Designing an antibody Fv against the RelE toxin

The target was RelE from Actinomycetota, the mRNA-degrading toxin of the RelBE toxin-antitoxin system. The site combined a strand near its N-terminus with neighboring helices, offering both hydrophobic and charged side chains.

Target sequence: MSEERYELILTPPAIRAIQSALPESVAAAVVEFLTGALIENPHRVGKQLRRELGGIHSARRGTYRVLYRINEAQREVVVLRIEHRRDVYRPT

Starting Fv: VH: QITLKESGPTLVKPTQTLTLTCSFSGFSLSADGVGIGWIRQPPGKALEWLALIDWEDDKYHTTSLKTRLTISKDTSKNQVVLTMTNMDPVDTATYYCARTYTKRYRVNKSFDIWGQGTTVTVSS VL: ELVLTQPPSVSAAPGQKVTISCSGSSSSVSTIYVSWYQQLPGTAPKLLIYDINKRPSGIPDRFSGSKSGTSATLGITGLQTGDEADYYCGTWDLLKGREVFGGGTELTVL

Here is the predicted structure of the unmutated complex.
Amino acid sequence: MSEERYELILTPPAIRAIQSALPESVAAAVVEFLTGALIENPHRVGKQLRRELGGIHSARRGTYRVLYRINEAQREVVVLRIEHRRDVYRPT
Amino acid sequence: QITLKESGPTLVKPTQTLTLTCSFSGFSLSADGVGIGWIRQPPGKALEWLALIDWEDDKYHTTSLKTRLTISKDTSKNQVVLTMTNMDPVDTATYYCARTYTKRYRVNKSFDIWGQGTTVTVSS
Amino acid sequence: ELVLTQPPSVSAAPGQKVTISCSGSSSSVSTIYVSWYQQLPGTAPKLLIYDINKRPSGIPDRFSGSKSGTSATLGITGLQTGDEADYYCGTWDLLKGREVFGGGTELTVL
């Protein structure tokens, strides 16, 4: 029985975040999420944003969130950005 | 038909710089998702990845040899060049170049086409 | 750092089935797209399996791949003497931007 997973597509901003911009421990957690739960069930792990941003989803995990689109026709998850949530660590 | 072939010296002396060229045909390194990597294998030992250059000119090197390795490409000549400085007898190995291909920005990389390899001996 | 561990050797008789494991050293770094390579004596490696369980064109279906957690498995059924080779797993470490190969497994067909 084969497991149906989405293909994972990372845009350049997402790659840069993982490989350089994020703290190492956060980047490792992000990679674990992207390669696991996100591509296994992208509809459940996140929430579609406002109607005017149609198609963009946000998945929140601790101090970070992942912004992504789901391309059902190609069965792909396109990761647009990975952000630290400023409200947790950065009062300034 | 996709082919890759390694060329360069087969015998170098300790401390010399090794320059290897990977010449390929049947695809362009400017095409989305394409990369060329270098892998070596000492006699009787495991594969060891060395470096990769991709279609966006991003370069990756194994950490232990980063200061000794330079990788570059000439897309118009369909060539990738690996330079390795300060050669030592422990660097004696067969050196392979190999293509990786993946859909644009997919995380998976696998080496789907390999050259035949070139054996480099480092000896006085 | 991520290390892929394989048994050094496996053996089985012609016609039998064998499996080769590839285990990741870190549970915090997922090896989601494991590839398998066959290296026949005196030849360059050849891609057998990519993306855990997919076969390139020309690879017979008696070669299969699977994954459970951080461990991947290559399966070979209907063993032939021509399958006697070294087998390597590999994965791209997205976090560190580098390829990691396992130490290789020598398959002997007895």

All structures and binding outcomes here were predicted by computation, and none was checked by experiment. HC and LC mark the binder's heavy and light chains, and residues without either label belong to the target. Numbering is sequential along each chain rather than by an antibody scheme. Each candidate was made from, and compared with, the template, meaning the best design so far.

The first candidate changed LC Leu94 to Ile in CDR-L3. The leucine lay against Leu10, Ile18 and Val31, and its backbone hydrogen-bonded to Gln19. Predicted binding was stronger, and this became the template. Isoleucine kept all but the Leu10 contact, while LC Leu95 reached Val31 and LC Tyr33 gained a hydrogen bond to the Leu8 backbone. Its different branching may have let neighboring residues settle more closely.

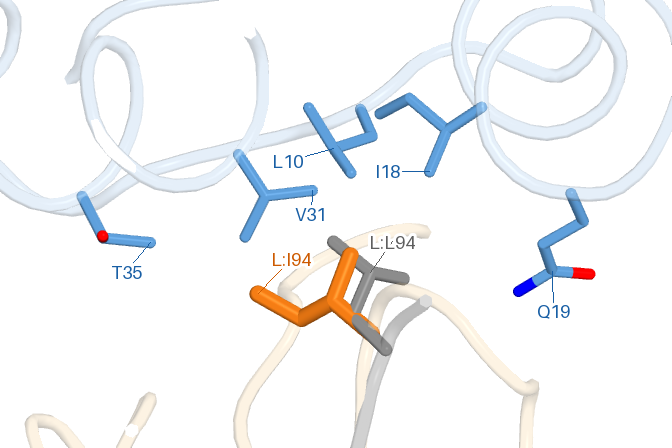
LC Leu94 to Ile near Leu10, Ile18, Gln19 and Val31, with the old side chain gray, the new one orange and target residues blue. Here and below, any dashes link polar atoms that lie close in one sampled model; only those that persist from model to model count as bonds in the text.

Next, HC Arg106 to Ser in CDR-H3 was paired with LC Thr31 to Leu in CDR-L1. The arginine touched Ile9 and formed a salt bridge with Glu7, whereas the threonine had no steady partner. The pair strengthened predicted binding and was carried forward. Serine hydrogen-bonded to Glu7, and HC Lys103 took over the salt bridge. LC Leu31 found no partner, and LC Ile94 lost contact with Ile18. The smaller serine perhaps made room for the lysine, though neither change was tested alone.

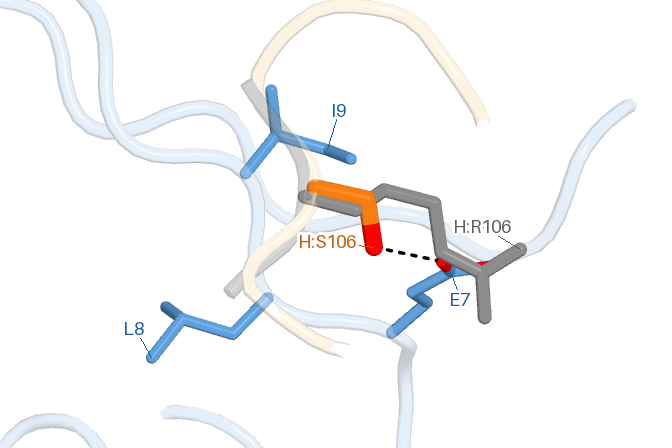
HC Arg106 to Ser beside target Glu7, Leu8 and Ile9.

LC Ile32 to Asp came with LC Leu95 to Val. The isoleucine rested on Thr35 and Ile39, its backbone bonded to Arg5, and the leucine covered Ala27, Ala28 and Val31. Predicted binding was far weaker, so the template stayed. Aspartate formed a salt bridge with Arg5 but left Thr35 and Ile39, and valine reached only Ala27. Despite new contacts elsewhere, the hydrogen bonds from HC Ser106 and LC Tyr33 disappeared. Reduced hydrophobic cover of the helical surface probably hurt, through either change or both.

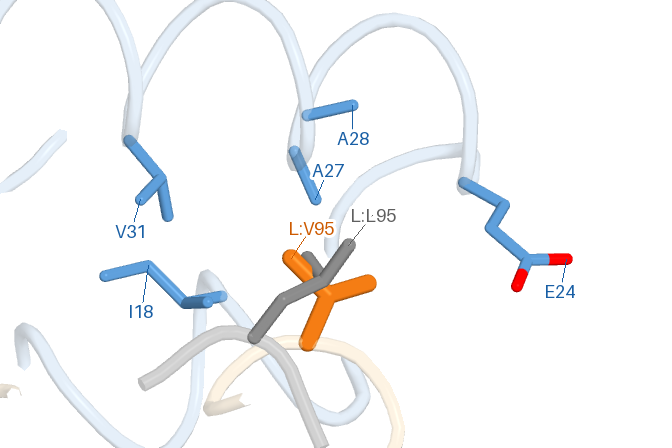
LC Leu95 to Val facing target Ala27, Ala28 and Val31.

Another candidate changed HC Thr102, which had no lasting contact, to Gly, and LC Ile32, on Thr35 and Ile39, to Val. It gave stronger predicted binding and became the template. Valine kept Thr35 and the backbone bond to Arg5 but lost Ile39, and glycine added no contact. The contacts did not explain the gain.

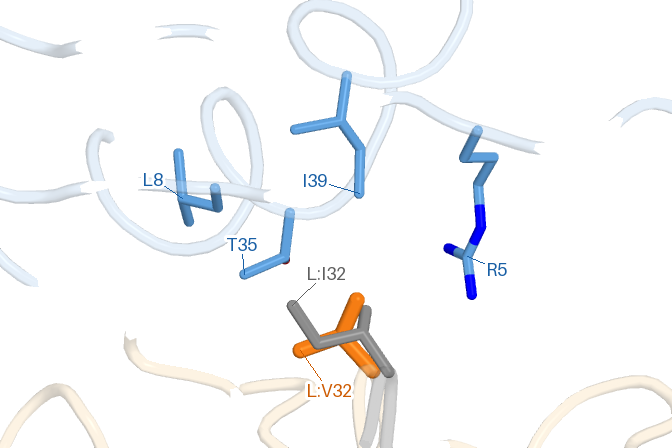
LC Ile32 to Val near target Arg5, Thr35 and Ile39.

LC Tyr33 to Phe altered the CDR-L1 residue that hydrogen-bonded to the Leu8 backbone. Predicted binding weakened, and the change was dropped. The ring lay against Leu8 but, lacking a hydroxyl, could not make the bond. That loss apparently outweighed a new salt bridge between LC Asp51 and Arg5.

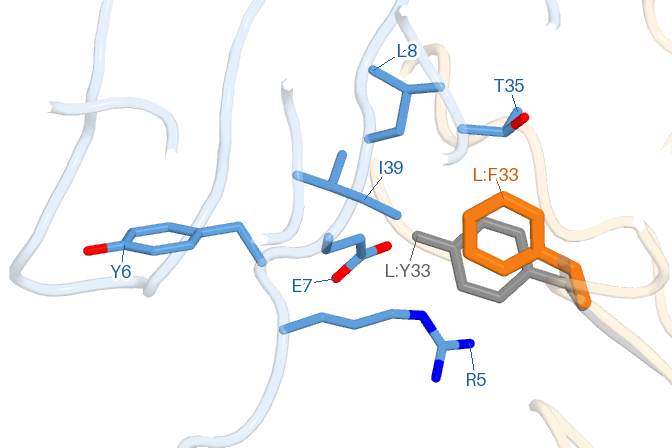
LC Tyr33 to Phe beside target Arg5, Glu7 and Leu8.

LC Tyr33 to Phe was then combined with LC Pro56 to Ala, at a CDR-L2 position off the interface. The result was weaker predicted binding. Alanine stayed clear of the target, and phenylalanine touched Leu8 without the hydrogen bond, the likely cause.

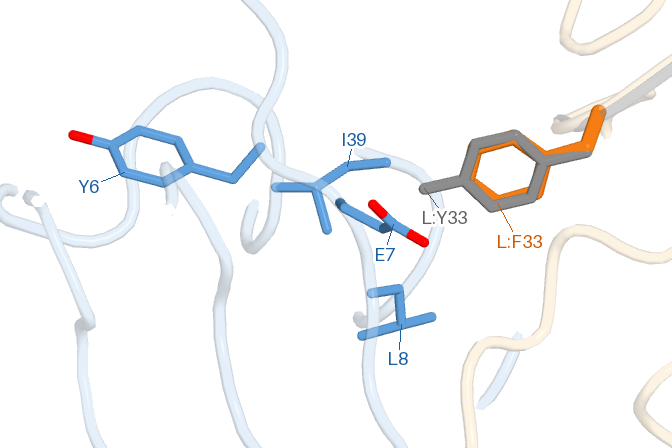
LC Tyr33 to Phe with target Tyr6, Glu7, Leu8 and Ile39.

HC Asp58 to Asn in CDR-H2 and LC Asn53 to Ser in CDR-L2 replaced residues without steady target contacts. Predicted binding was about the same, and neither was kept. The new side chains were equally unengaged, which presumably explained the small effect.

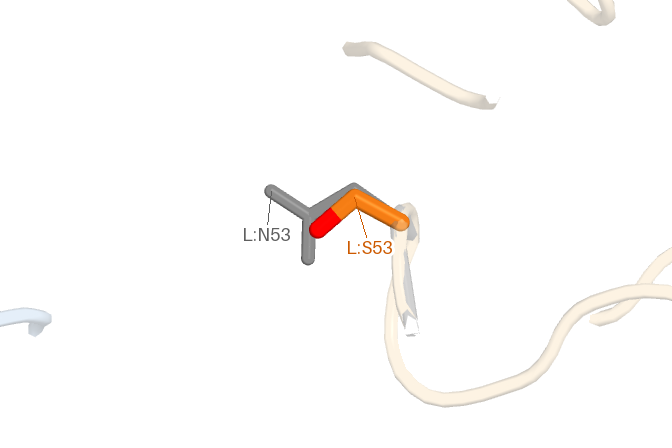
LC Asn53 to Ser, with no target residue close enough to draw.

HC Lys103 to Arg was tried with LC Gly97 to Arg. The lysine formed salt bridges with Glu7 and Glu76, and the CDR-L3 glycine grazed Gln19. This candidate was predicted to bind more weakly. HC Arg103 kept both bridges and added Ile9 and the Gln74 backbone. LC Arg97 hydrogen-bonded to Gln19, but the LC Ile94 backbone lost its own bond to that residue. This loss may have outweighed the additions, although the two changes were not separated.

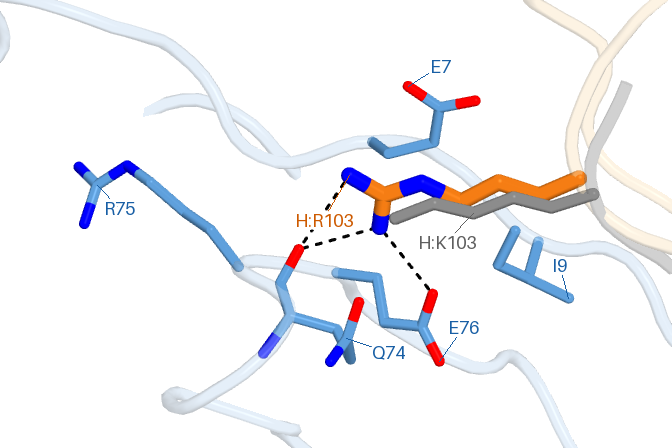
HC Lys103 to Arg among target Glu7, Ile9, Gln74 and Glu76.

HC Tyr101 to Thr, at a CDR-H3 position with no regular partner, accompanied LC Tyr33 to Phe, opposite the Leu8 backbone. Predicted binding came out weaker. Threonine made no steady contact, and although HC Lys103 reached Ile9, the missing bond to Leu8 probably mattered more.

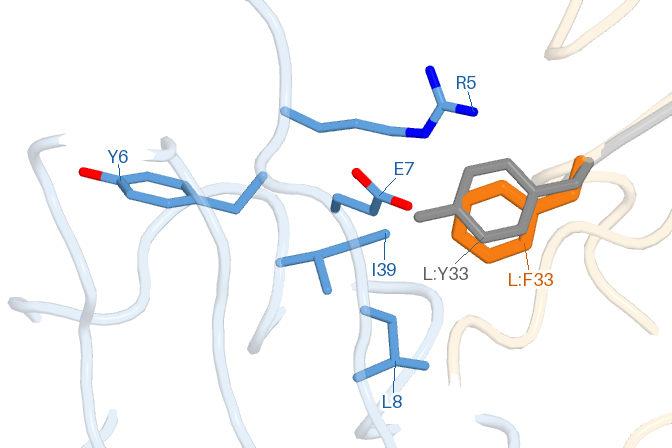
LC Tyr33 to Phe near target Arg5, Tyr6 and Leu8.

HC Asp58 to Asn, outside the contact surface, was next joined to LC Tyr33 to Phe, at the Leu8 hydrogen bond. Together they weakened predicted binding. Asparagine remained unengaged and phenylalanine merely leaned on Leu8, again pointing to the hydroxyl.

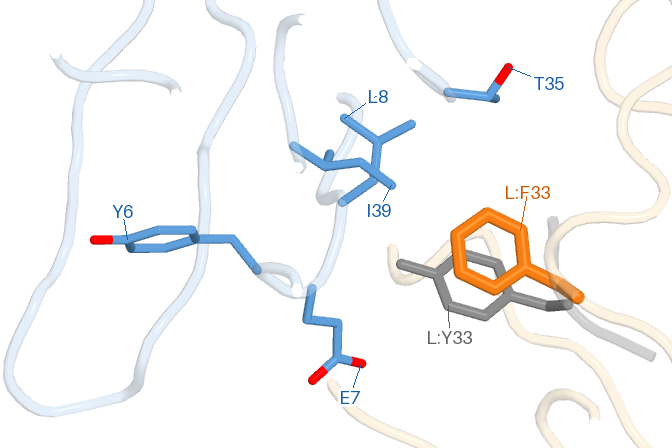
LC Tyr33 to Phe with target Leu8, Thr35 and Ile39.

LC Lys96 to Arg was also paired with LC Tyr33 to Phe. The lysine formed a salt bridge with Glu24, while the tyrosine bonded to Leu8. Weaker predicted binding followed. Both interactions vanished, and arginine only brushed Gln19. Keeping the charge did not keep the bridge, though the cost of that loss alone was unknown.

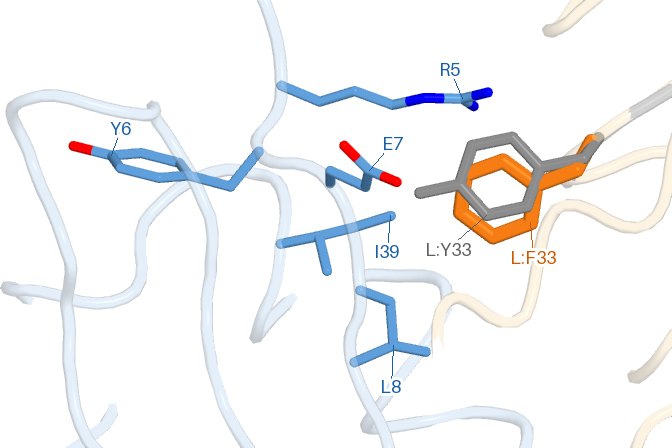
LC Tyr33 to Phe alongside target Arg5, Leu8 and Ile39.

HC Asp54 to Tyr put an aromatic ring at a CDR-H2 position lacking steady contact. Predicted binding hardly moved, and the template stood. LC Tyr33 gained a bond to the Tyr6 backbone, but the new ring seemed too distant to contribute.

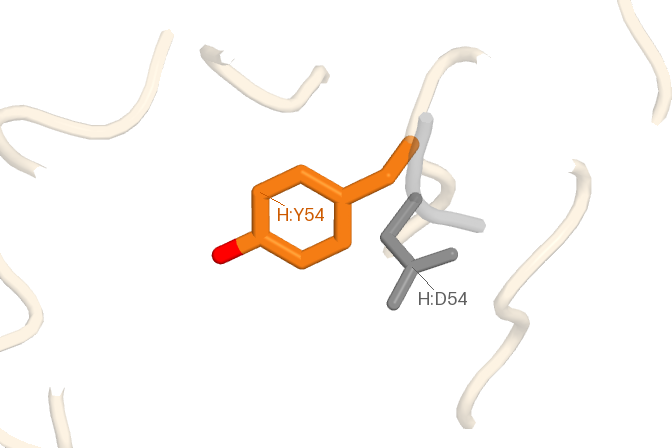
HC Asp54 to Tyr, with no target residue within drawing range.

LC Gly97 to Pro replaced the glycine that lightly touched Gln19. This weakened predicted binding. Proline pressed against Gln19, and the LC Ile94 backbone bond disappeared, as it had in the candidate with arginine here. Glycine's small size or backbone freedom probably allowed that bond to form.

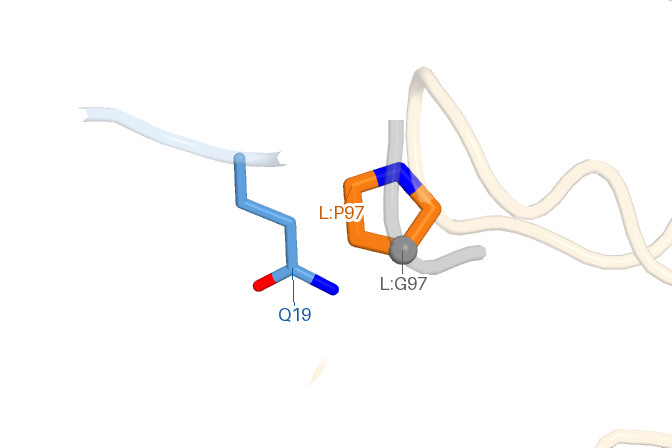
LC Gly97 to Pro beside target Gln19.

HC Arg104, in marginal contact with Ile9, was changed to Pro. Predicted binding was essentially unchanged, so arginine stayed. Proline skimmed Ile9 in the same way, suggesting that the positive charge contributed little.

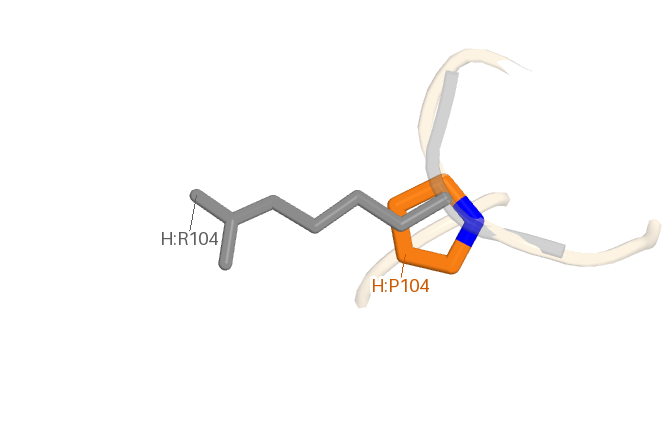
HC Arg104 to Pro, with no target residue near enough to show.

HC Asp32 to Gly removed a CDR-H1 side chain with no stable partner. Predicted binding held level, and the change was not adopted. Glycine also made no steady contact, consistent with a position outside the interface.

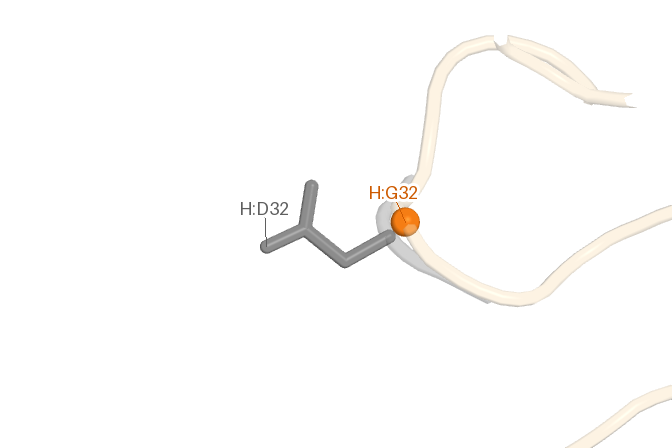
HC Asp32 to Gly, with no target residue in view.

HC Tyr60 to Ser in CDR-H2 came with HC Arg104 to Phe. The old residues only grazed Gln19 and Ile9, respectively. Predicted binding became far weaker. Serine lost the touch on Gln19, while phenylalanine still just reached Ile9. Such small differences did not explain so large a drop, and neither change could be singled out.

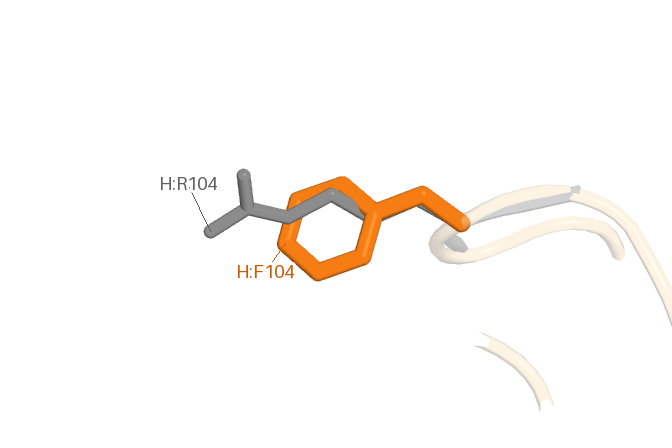
HC Arg104 to Phe, with no target residue close enough to appear.

LC Val29 to Ser altered a CDR-L1 residue at the edge of Thr35. There was no appreciable shift in predicted binding, and the template remained. Serine lay against target Glu32, apparently trading one peripheral contact for another.

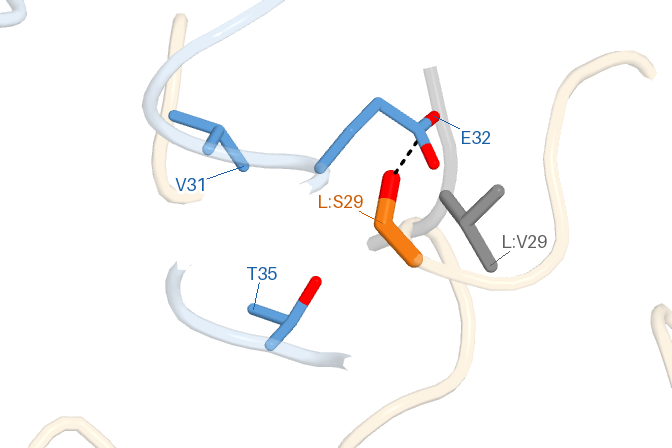
LC Val29 to Ser near target Val31, Glu32 and Thr35.

The best design overall was the fourth candidate, with far stronger predicted binding than the start and a confidently modelled interface. It carried HC Thr102 to Gly, HC Arg106 to Ser, LC Thr31 to Leu, LC Ile32 to Val and LC Leu94 to Ile.

Final Fv: VH: QITLKESGPTLVKPTQTLTLTCSFSGFSLSADGVGIGWIRQPPGKALEWLALIDWEDDKYHTTSLKTRLTISKDTSKNQVVLTMTNMDPVDTATYYCARTYGKRYSVNKSFDIWGQGTTVTVSS VL: ELVLTQPPSVSAAPGQKVTISCSGSSSSVSLVYVSWYQQLPGTAPKLLIYDINKRPSGIPDRFSGSKSGTSATLGITGLQTGDEADYYCGTWDILKGREVFGGGTELTVL

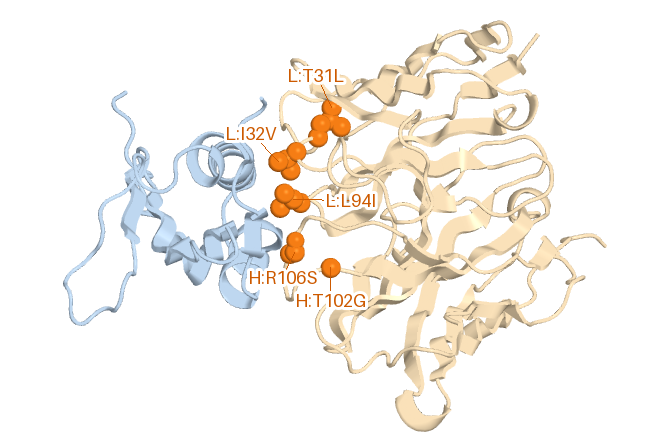
The final complex, with the target pale blue, the binder pale orange and side chains that differ from the start as orange spheres.

Along the target strand, the predictions favored backbone pairing of HC Tyr105 with Leu10 and HC Val107 with Leu8, plus a tyrosine hydroxyl at LC 33 for the Leu8 backbone. The acidic patch suited lysine at HC 103, bridging Glu7 and Glu76, and a small polar residue at HC 106.

On the helices, they favored aliphatic side chains: LC Val32 on Thr35, LC Ile94 on Ile18 and Val31, and LC Leu95 across Ala27, Ala28 and Val31. Nearby, LC Lys96 paired with Glu24, and glycine was preferred at LC 97. The predictions argued against phenylalanine at LC 33, aspartate at LC 32 combined with a shorter residue at LC 95, and HC Ser60 combined with HC Phe104. Extra contacts did not appear to repay the loss of a backbone hydrogen bond.